The target was a methyl-accepting transducer domain-containing protein from Bacillales, possibly just one domain of it.

Target sequence: MEDGLDLAKQQVSAMDATTVSFQVIDEKVKYIVNQLQQLTQDMNISQEKSGRVLQSVENISAVTQQSAAGSEEISASTLEQQQAFDSSRIKVKHLMQIANELHSQLERFKLHDESTRLN

Starting minibinder: GAEKALKKISEKVDEEDEILERLRKKIHKLVKALEESEDKAKNDPNPDTIDEAYKVIAELNKNIAKLSVAKKKIFKVFESLIKEKAKPAAASA

Predicted starting complex, target first:
Amino acid sequence: MEDGLDLAKQQVSAMDATTVSFQVIDEKVKYIVNQLQQLTQDMNISQEKSGRVLQSVENISAVTQQSAAGSEEISASTLEQQQAFDSSRIKVKHLMQIANELHSQLERFKLHDESTRLN
Amino acid sequence: GAEKALKKISEKVDEEDEILERLRKKIHKLVKALEESEDKAKNDPNPDTIDEAYKVIAELNKNIAKLSVAKKKIFKVFESLIKEKAKPAAASA
């Protein structure tokens, strides 16, 4: 009789320990889900700010590139950017040469046409 | 049994809590760096300050992407807990 009661007390104690374990883990999971939700909100705000900063820096970069148009030099911060810049600089130089040649040809057509008309 | 499964879930919760805390600290540091790099680019616009700002933006986006991985792992932990609660032995308790 007492052995059966002691066994029943042990089973109730084991069930209580399992119930307490579920409660502790349930609270832990609720906590990290809440932390994840808060961090997600903060990251959404950070992502929006990052987008605004990106647009601001792109505008600054465009103005800076215009202001430095007389300088072909770019202070590269990485080897890959320096290599990409050198390639782009060469392409821009060639495009400028083509544009100057085209402009010169258009001016010669204007002068030729005006000369023919006067004569 | 249930006790072993709950120990495993508890260990994963602790792991994810540490990951979230590290992400939180790094995001906070990067947001400050984002603001500082924008100010530098505004006040002293040159290729170096502009490149620094681009690098901070990229690093922030990289760490924001890590949240998606953590979210998936936390959902798996939550699913494991729900399944453990639904088992007949645990439901009877």

All structures and binding outcomes here were predicted by computation, and none was checked by experiment.

The first step was K71→M, and predicted binding was essentially unchanged. On binder helix 2, lysine had rested against target L36. In a shifted pose, methionine also reached target V92 and L95, while binder L67 left target L36 and T40, so gains and losses may have cancelled. The starting design remained the template, the best design so far and the basis for the next step.

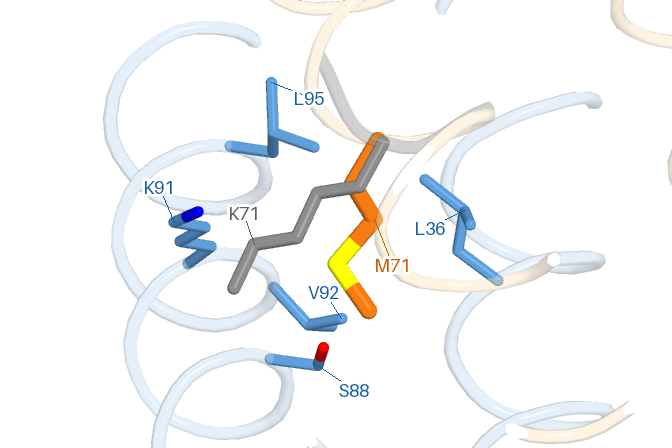
K71→M, with the old side chain in gray, the new one in orange, and target L36, S88, K91, V92 and L95 in blue. The close-ups each come from a single predicted structure, whose polar contacts are dashed; the text counts only contacts that most of the models share.

Once K71→I was in the sequence, predicted affinity was lower. Isoleucine kept the contact with target L36, but the pose moved, separating binder I27 from target M43 and binder I64 from target Q47. Those losses may have outweighed new contacts at binder D14 and D17. The replacement was dropped.

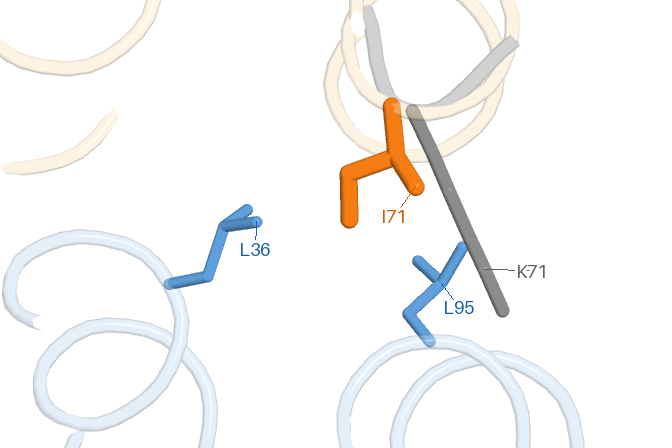
K71→I beside target L36 and L95.

The D17→S variant was predicted to bind the target better. The aspartate on binder helix 1 had only grazed target Y31 and I32. Serine, in a shifted pose, lay against target I32 and hydrogen-bonded to Q35 through both side chain and backbone. A small, uncharged polar residue probably let the helix settle closer. This became the template.

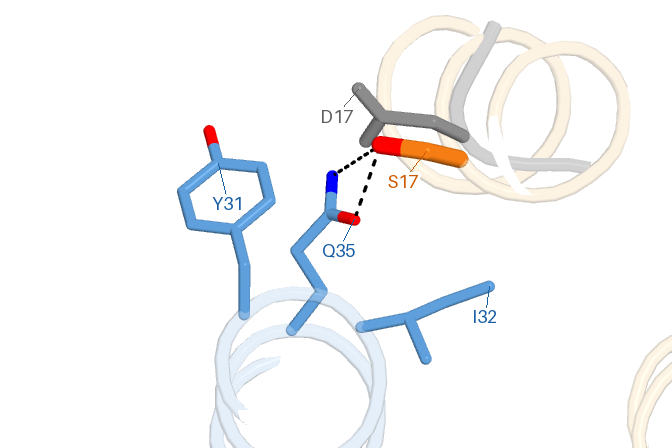
D17→S with target Y31, I32 and Q35.

The complex bearing E21→D/L23→W/K71→E/L81→H was modelled as looser than the template's. Binder D21 gained a hydrogen bond to target Q35, and E71 kept one that lysine now made to target S88. However, W23 lost leucine's contact with target L39, and H81 left target F22, I25 and L102. Lost hydrophobic packing was a plausible cause, though no replacement was isolated. None was kept.

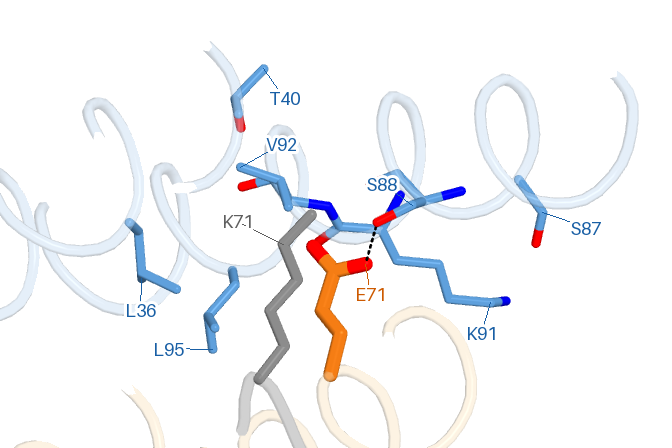
K71→E among target L36, S88, K91, V92 and L95.

E35→F came out as probably indistinguishable from the template in predicted binding. A salt bridge from binder helix 1 to target K49 gave way to a ring lying against target K49 and V53, and binder R24 lost target Q38. The new packing apparently made up for the polar contacts, and the template stayed.

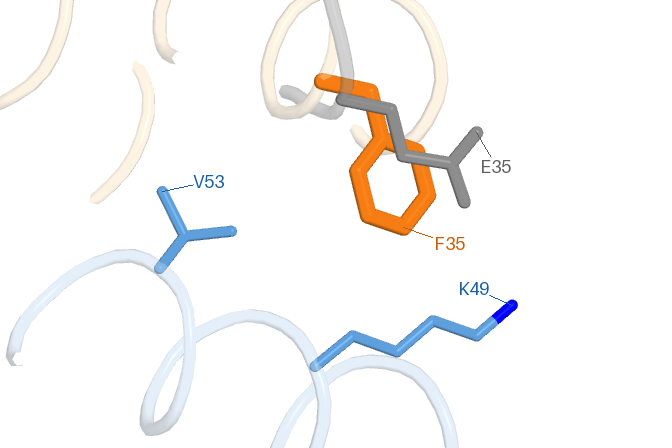
E35→F next to target K49 and V53.

When L6→Y was made, binding was expected to be poorer. Near the start of binder helix 1, leucine had fitted against target S21, F22 and I25, whereas tyrosine kept only F22 and I25. The larger, flatter side chain may have matched this patch less well. Leucine was retained.

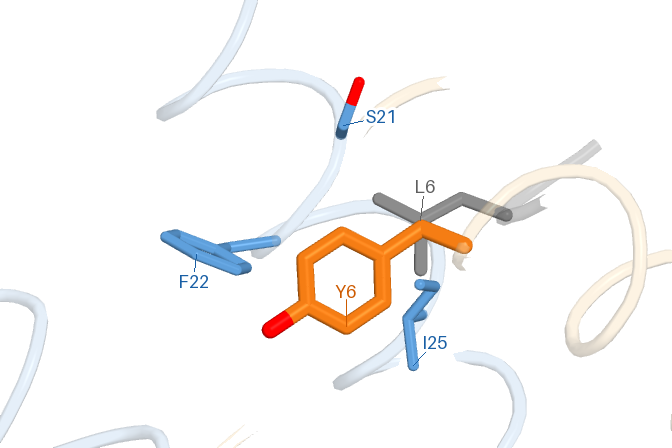
L6→Y against target S21, F22 and I25.

In terms of predicted binding, the N46→S variant was about the same. Asparagine in the loop between the binder's helices had merely brushed target Q66, and serine found no lasting partner. Binder P45 also lost target T64, apparently at little cost. The template was unchanged.

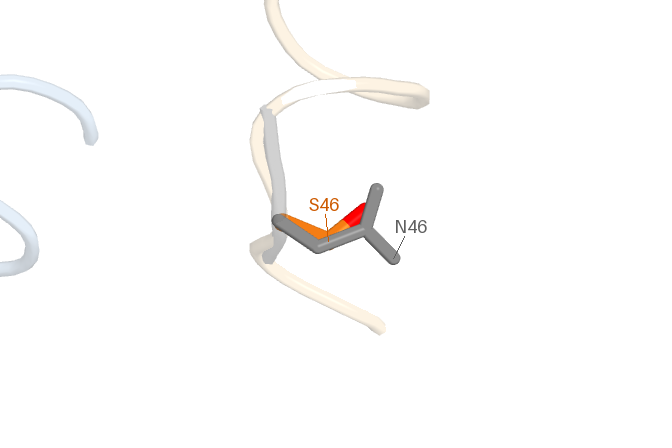
N46→S, with no target residue near enough to be drawn.

With E35→D/N46→Y/N63→G/A91→L in the sequence, computed affinity was far lower. Binder D35 preserved the salt bridge to target K49, and the other replaced positions had little target contact before or after. The pose shifted, parting binder Y54 from target I74 and binder N61 from target Q81. Glycine may have destabilized helix 2, but it was never tried alone. The set was discarded.

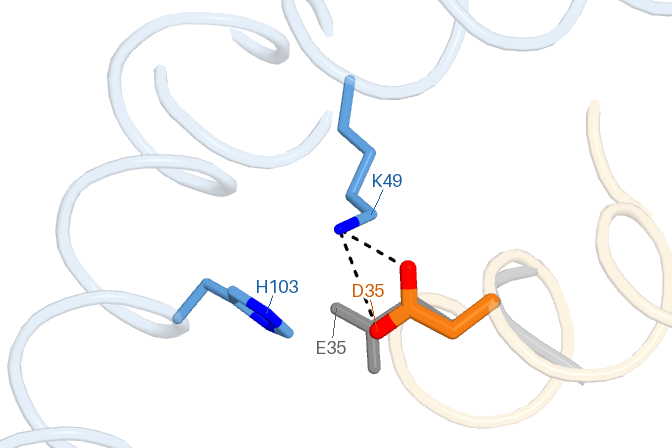
E35→D with target K49 and H103.

The F78→Q variant was predicted to bind about as well as the template. Phenylalanine on binder helix 2 had nestled among target V29, I32, V33 and L95, while glutamine only skimmed V29 and V33. Contacts elsewhere came and went without clearly explaining why losing the ring cost so little. F78 stayed.

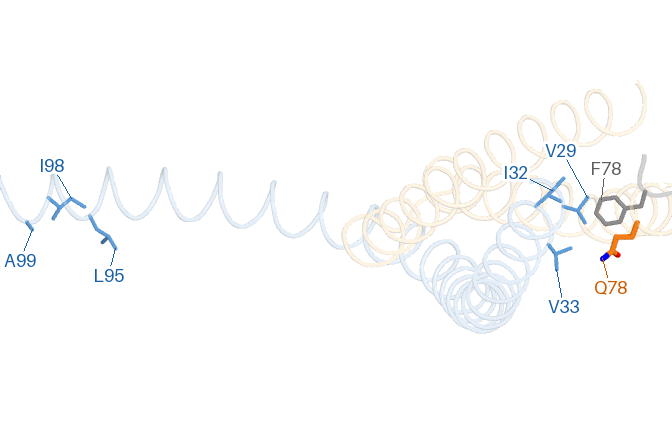
F78→Q among target V29, I32, V33, L95, I98 and A99.

The complex with E38→K/I50→M/I57→R/K85→Q was predicted to be far looser, and the binder could not be placed reliably. In the template, E38 had hydrogen-bonded to target S56, I50 had met target I60 and S61, and K85 had touched target Q105. Binder I57 had sat against hydrophobic target V53, L54 and I74, which made a charged arginine there one reasonable suspect. The template stood.

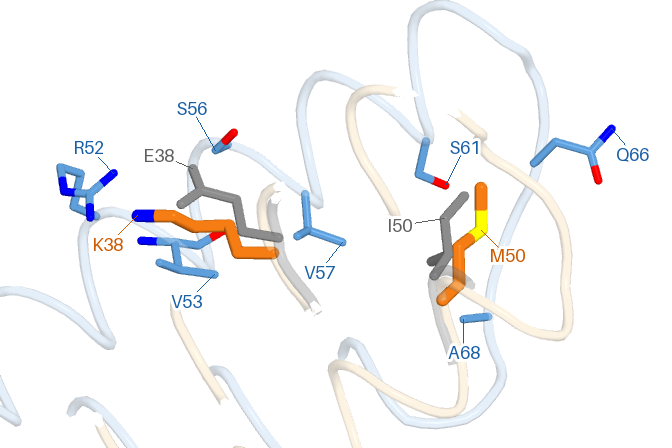
I50→M and E38→K laid onto the template's pose, near target V53, S56, V57, S61 and Q66.

I74→L registered as far looser than the template in the prediction. Isoleucine on binder helix 2 had pressed against target I32 and L36, but leucine hardly reached L36. The pose moved, and binder L20 lost target I32, Q35 and L36. Since the two side chains are equal in size and similarly hydrophobic, the position of the branch probably mattered. Isoleucine was kept.

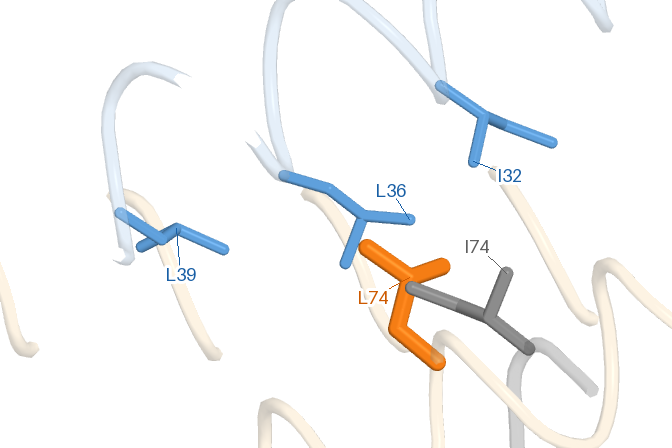
I74→L beside target I32, L36 and L39.

When K71→I was made again, now with S17 present, predicted binding was again poorer. In this template, lysine had hydrogen-bonded to the side chain and backbone of target S88 while lying along V92 and L95. Isoleucine touched target K91, V92 and L95 but could not supply those bonds, and binder K72 came close to the like-charged target K91. Either effect could have contributed, and the replacement was dropped.

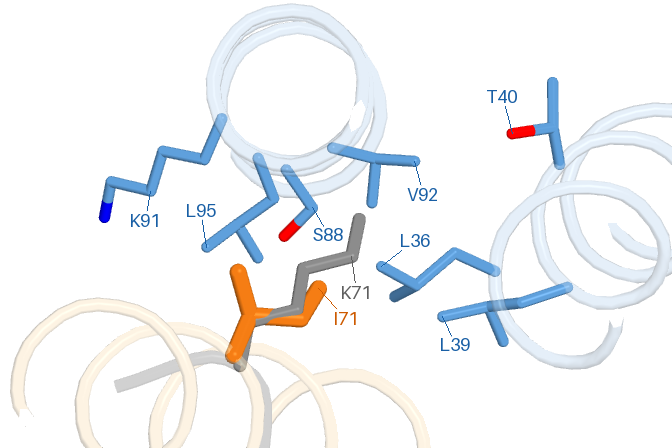
K71→I with target L36, S88, K91, V92 and L95.

As for the K71→A variant, modelled binding was impaired. Alanine gave up the bonds to target S88 and scarcely reached K91 or L95. A new hydrogen bond from binder S68 to target K91 and packing of binder I74 against target L95 seemed insufficient compensation. The template was retained.

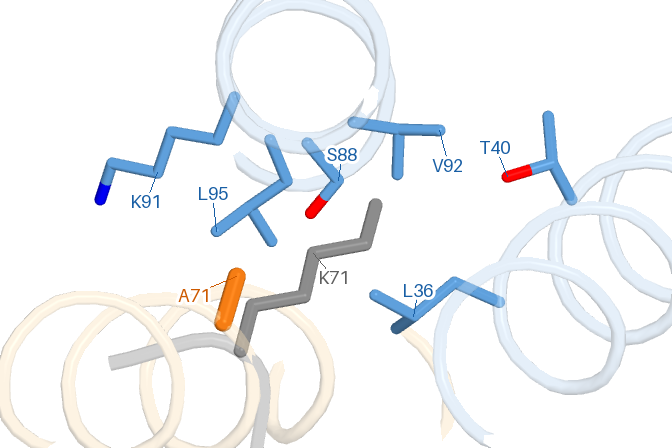
K71→A near target S88, K91, V92 and L95.

Once N46→S/K71→V/L81→Y/I82→A was in place, predicted affinity was higher. Binder Y81 kept leucine's contacts with target F22, I25 and L102, reached V29 and hydrogen-bonded to the backbone of F22. Binder V71 exchanged lysine's contacts for packing against target K91, A82 largely withdrew from target L102, and S46 remained marginal. Elsewhere, binder N61 gained a hydrogen bond to target T78. Tyrosine's pairing of a ring with a hydroxyl offered a plausible explanation, but the gain could be credited only to the whole set. All four entered the template.

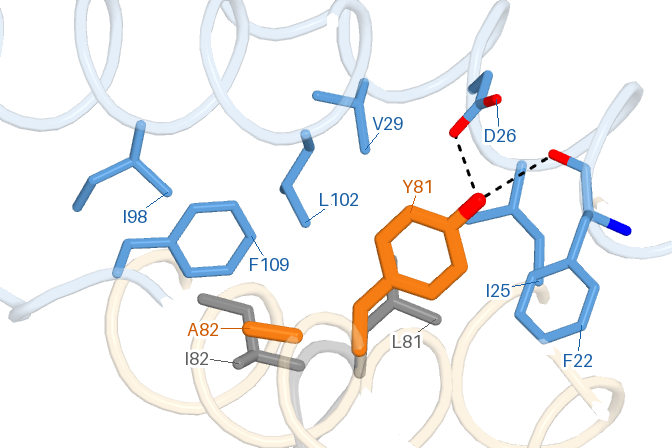
L81→Y and I82→A with target F22, I25, D26, V29, I98 and L102.

The E3→K/L6→E/Y54→G/F78→L variant was predicted to bind far worse, with no dependable binding geometry. In the template, E3 had hydrogen-bonded to target T18 and S21, and L6 had covered target F22 and I25. Binder Y54 had spanned target L54, V57, A68, S71 and I74, and F78 had filled the patch around target V29 and L95. Disturbing so many sites together was probably too much, and nothing was carried forward.

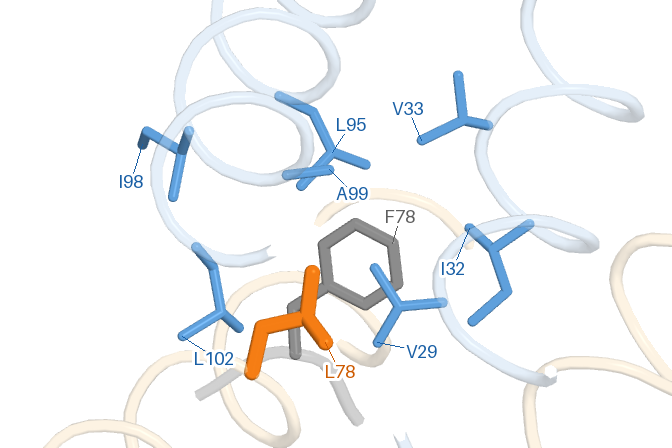
F78→L among target V29, I32, V33, L95 and I98.

The complex carrying E3→V/S10→D/Y54→Q/L60→Y was computed to be looser than the template's. Binder D10 turned a hydrogen bond with target K28 into a salt bridge, and Y60 added hydrogen bonds to target S46 and Q47. However, V3 lost the bonds to target T18 and S21, and Q54 touched target I74 and Q81 in place of tyrosine's broad footprint. The losses seemingly outweighed the gains, and the template stayed.

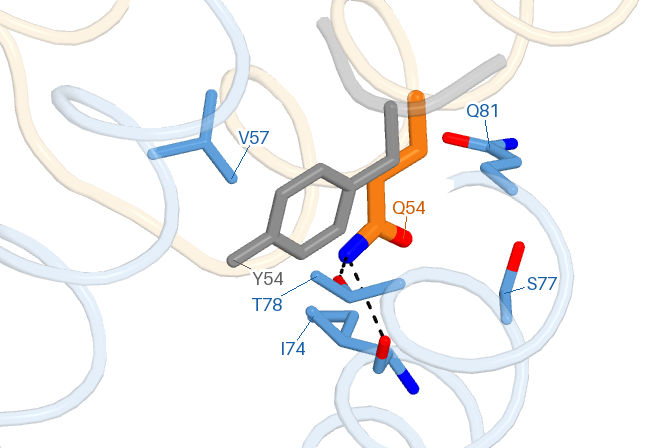
Y54→Q with target V57, I74, S77, T78 and Q81.

L6→F/E38→N/F78→Y/E84→L came out far weaker in predicted binding, and no trustworthy pose emerged. Binder L6 and F78 had occupied largely hydrophobic sites, E38 had engaged target V53 and S56, and E84 had hardly met target F22. Extra bulk at position 6 or a buried hydroxyl at 78 might have interfered, but there were no new contacts to judge by. The set was dropped.

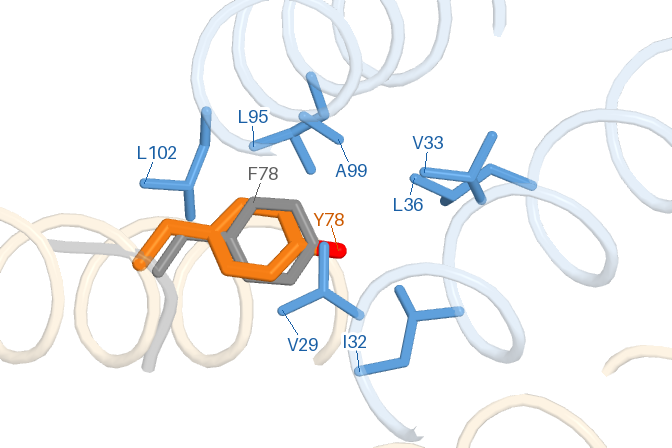
F78→Y near target V29, I32, V33, L36 and L95.

When R24→F/V31→A/P47→H/I50→E was made, binding was expected to be far poorer, and the binder's placement was again uncertain. Binder R24 had formed a salt bridge with target D42 and a hydrogen bond with Q38, neither possible for phenylalanine's ring. Binder V31 had touched target S46, P47 had met target Q66, and I50 had lain against target V57, S61 and Q66, where a charge may have been unwelcome. The causes could not be separated, and the template stood.

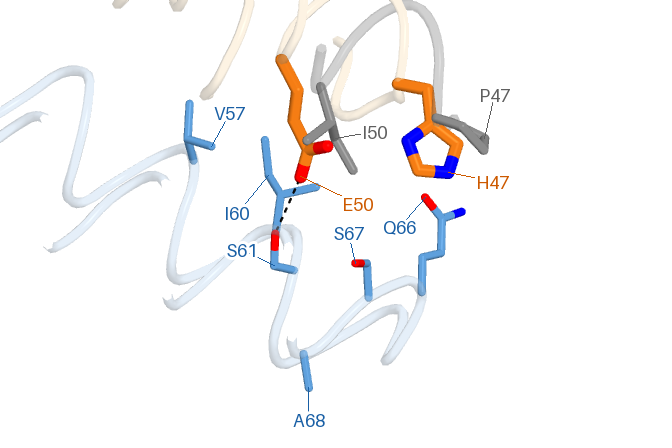
I50→E and P47→H with target V57, I60, S61, Q66, S67 and A68.

For the E3→Q variant, predicted binding was about the same. Like glutamate, glutamine touched target A17 and hydrogen-bonded to S21. It lost the bonds to target T18, while binder Y81 gained contact with target D26. The negative charge therefore seemed dispensable, though the template kept E3.

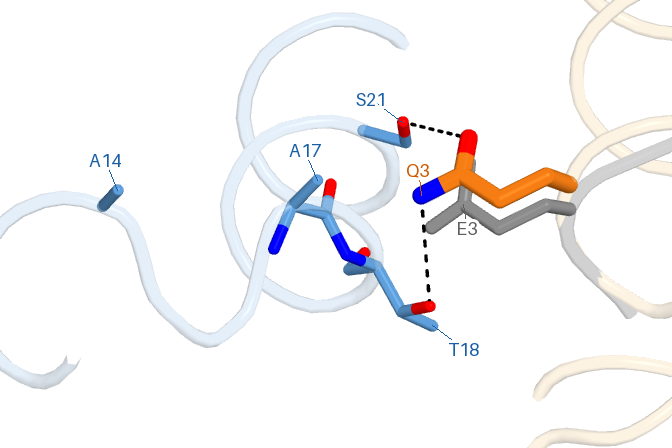
E3→Q beside target A14, A17, T18 and S21.

The best design overall carried D17→S/N46→S/K71→V/L81→Y/I82→A. It had a confidently modelled interface and was predicted to bind far better than the starting design.

Final minibinder: GAEKALKKISEKVDEESEILERLRKKIHKLVKALEESEDKAKNDPSPDTIDEAYKVIAELNKNIAKLSVAVKKIFKVFESYAKEKAKPAAASA

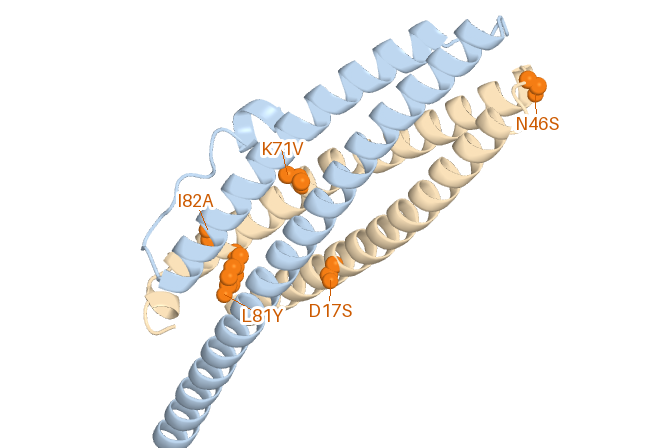
The whole final complex, with the target in pale blue, the binder in pale orange and side chains that differ from the start as orange spheres.

Overall, the predictions favored two binder helices laying a long hydrophobic face against the target. Binder L6 and Y81 covered target F22 and I25, binder L20 and I74 met target I32 and L36, and binder L23, I27, I64 and L67 surrounded target M43. Farther along, binder I50, Y54 and I57 held the region around target L54, V57 and I74. Shape appeared to matter, since leucine was preferred to tyrosine at binder position 6, and isoleucine strongly to leucine at 74.

Alongside that face, the predictions favored a small, neutral hydrogen-bonding residue at binder position 17, opposite target Q35. Binder D14, R24 and E35 paired with the opposite charges of target K28, D42 and K49. Tyrosine at 81 and valine at 71 were favored only as part of a set; tried alone at 71, methionine matched lysine, while isoleucine and alanine fell short. E3→Q, E35→F, N46→S and F78→Q were each tolerated.

The predictions disfavored sets that put charges at the binder's hydrophobic positions 6, 50 or 57, removed the ring of Y54, or introduced glycine into helix 2, although each of those cautions came from several replacements made together.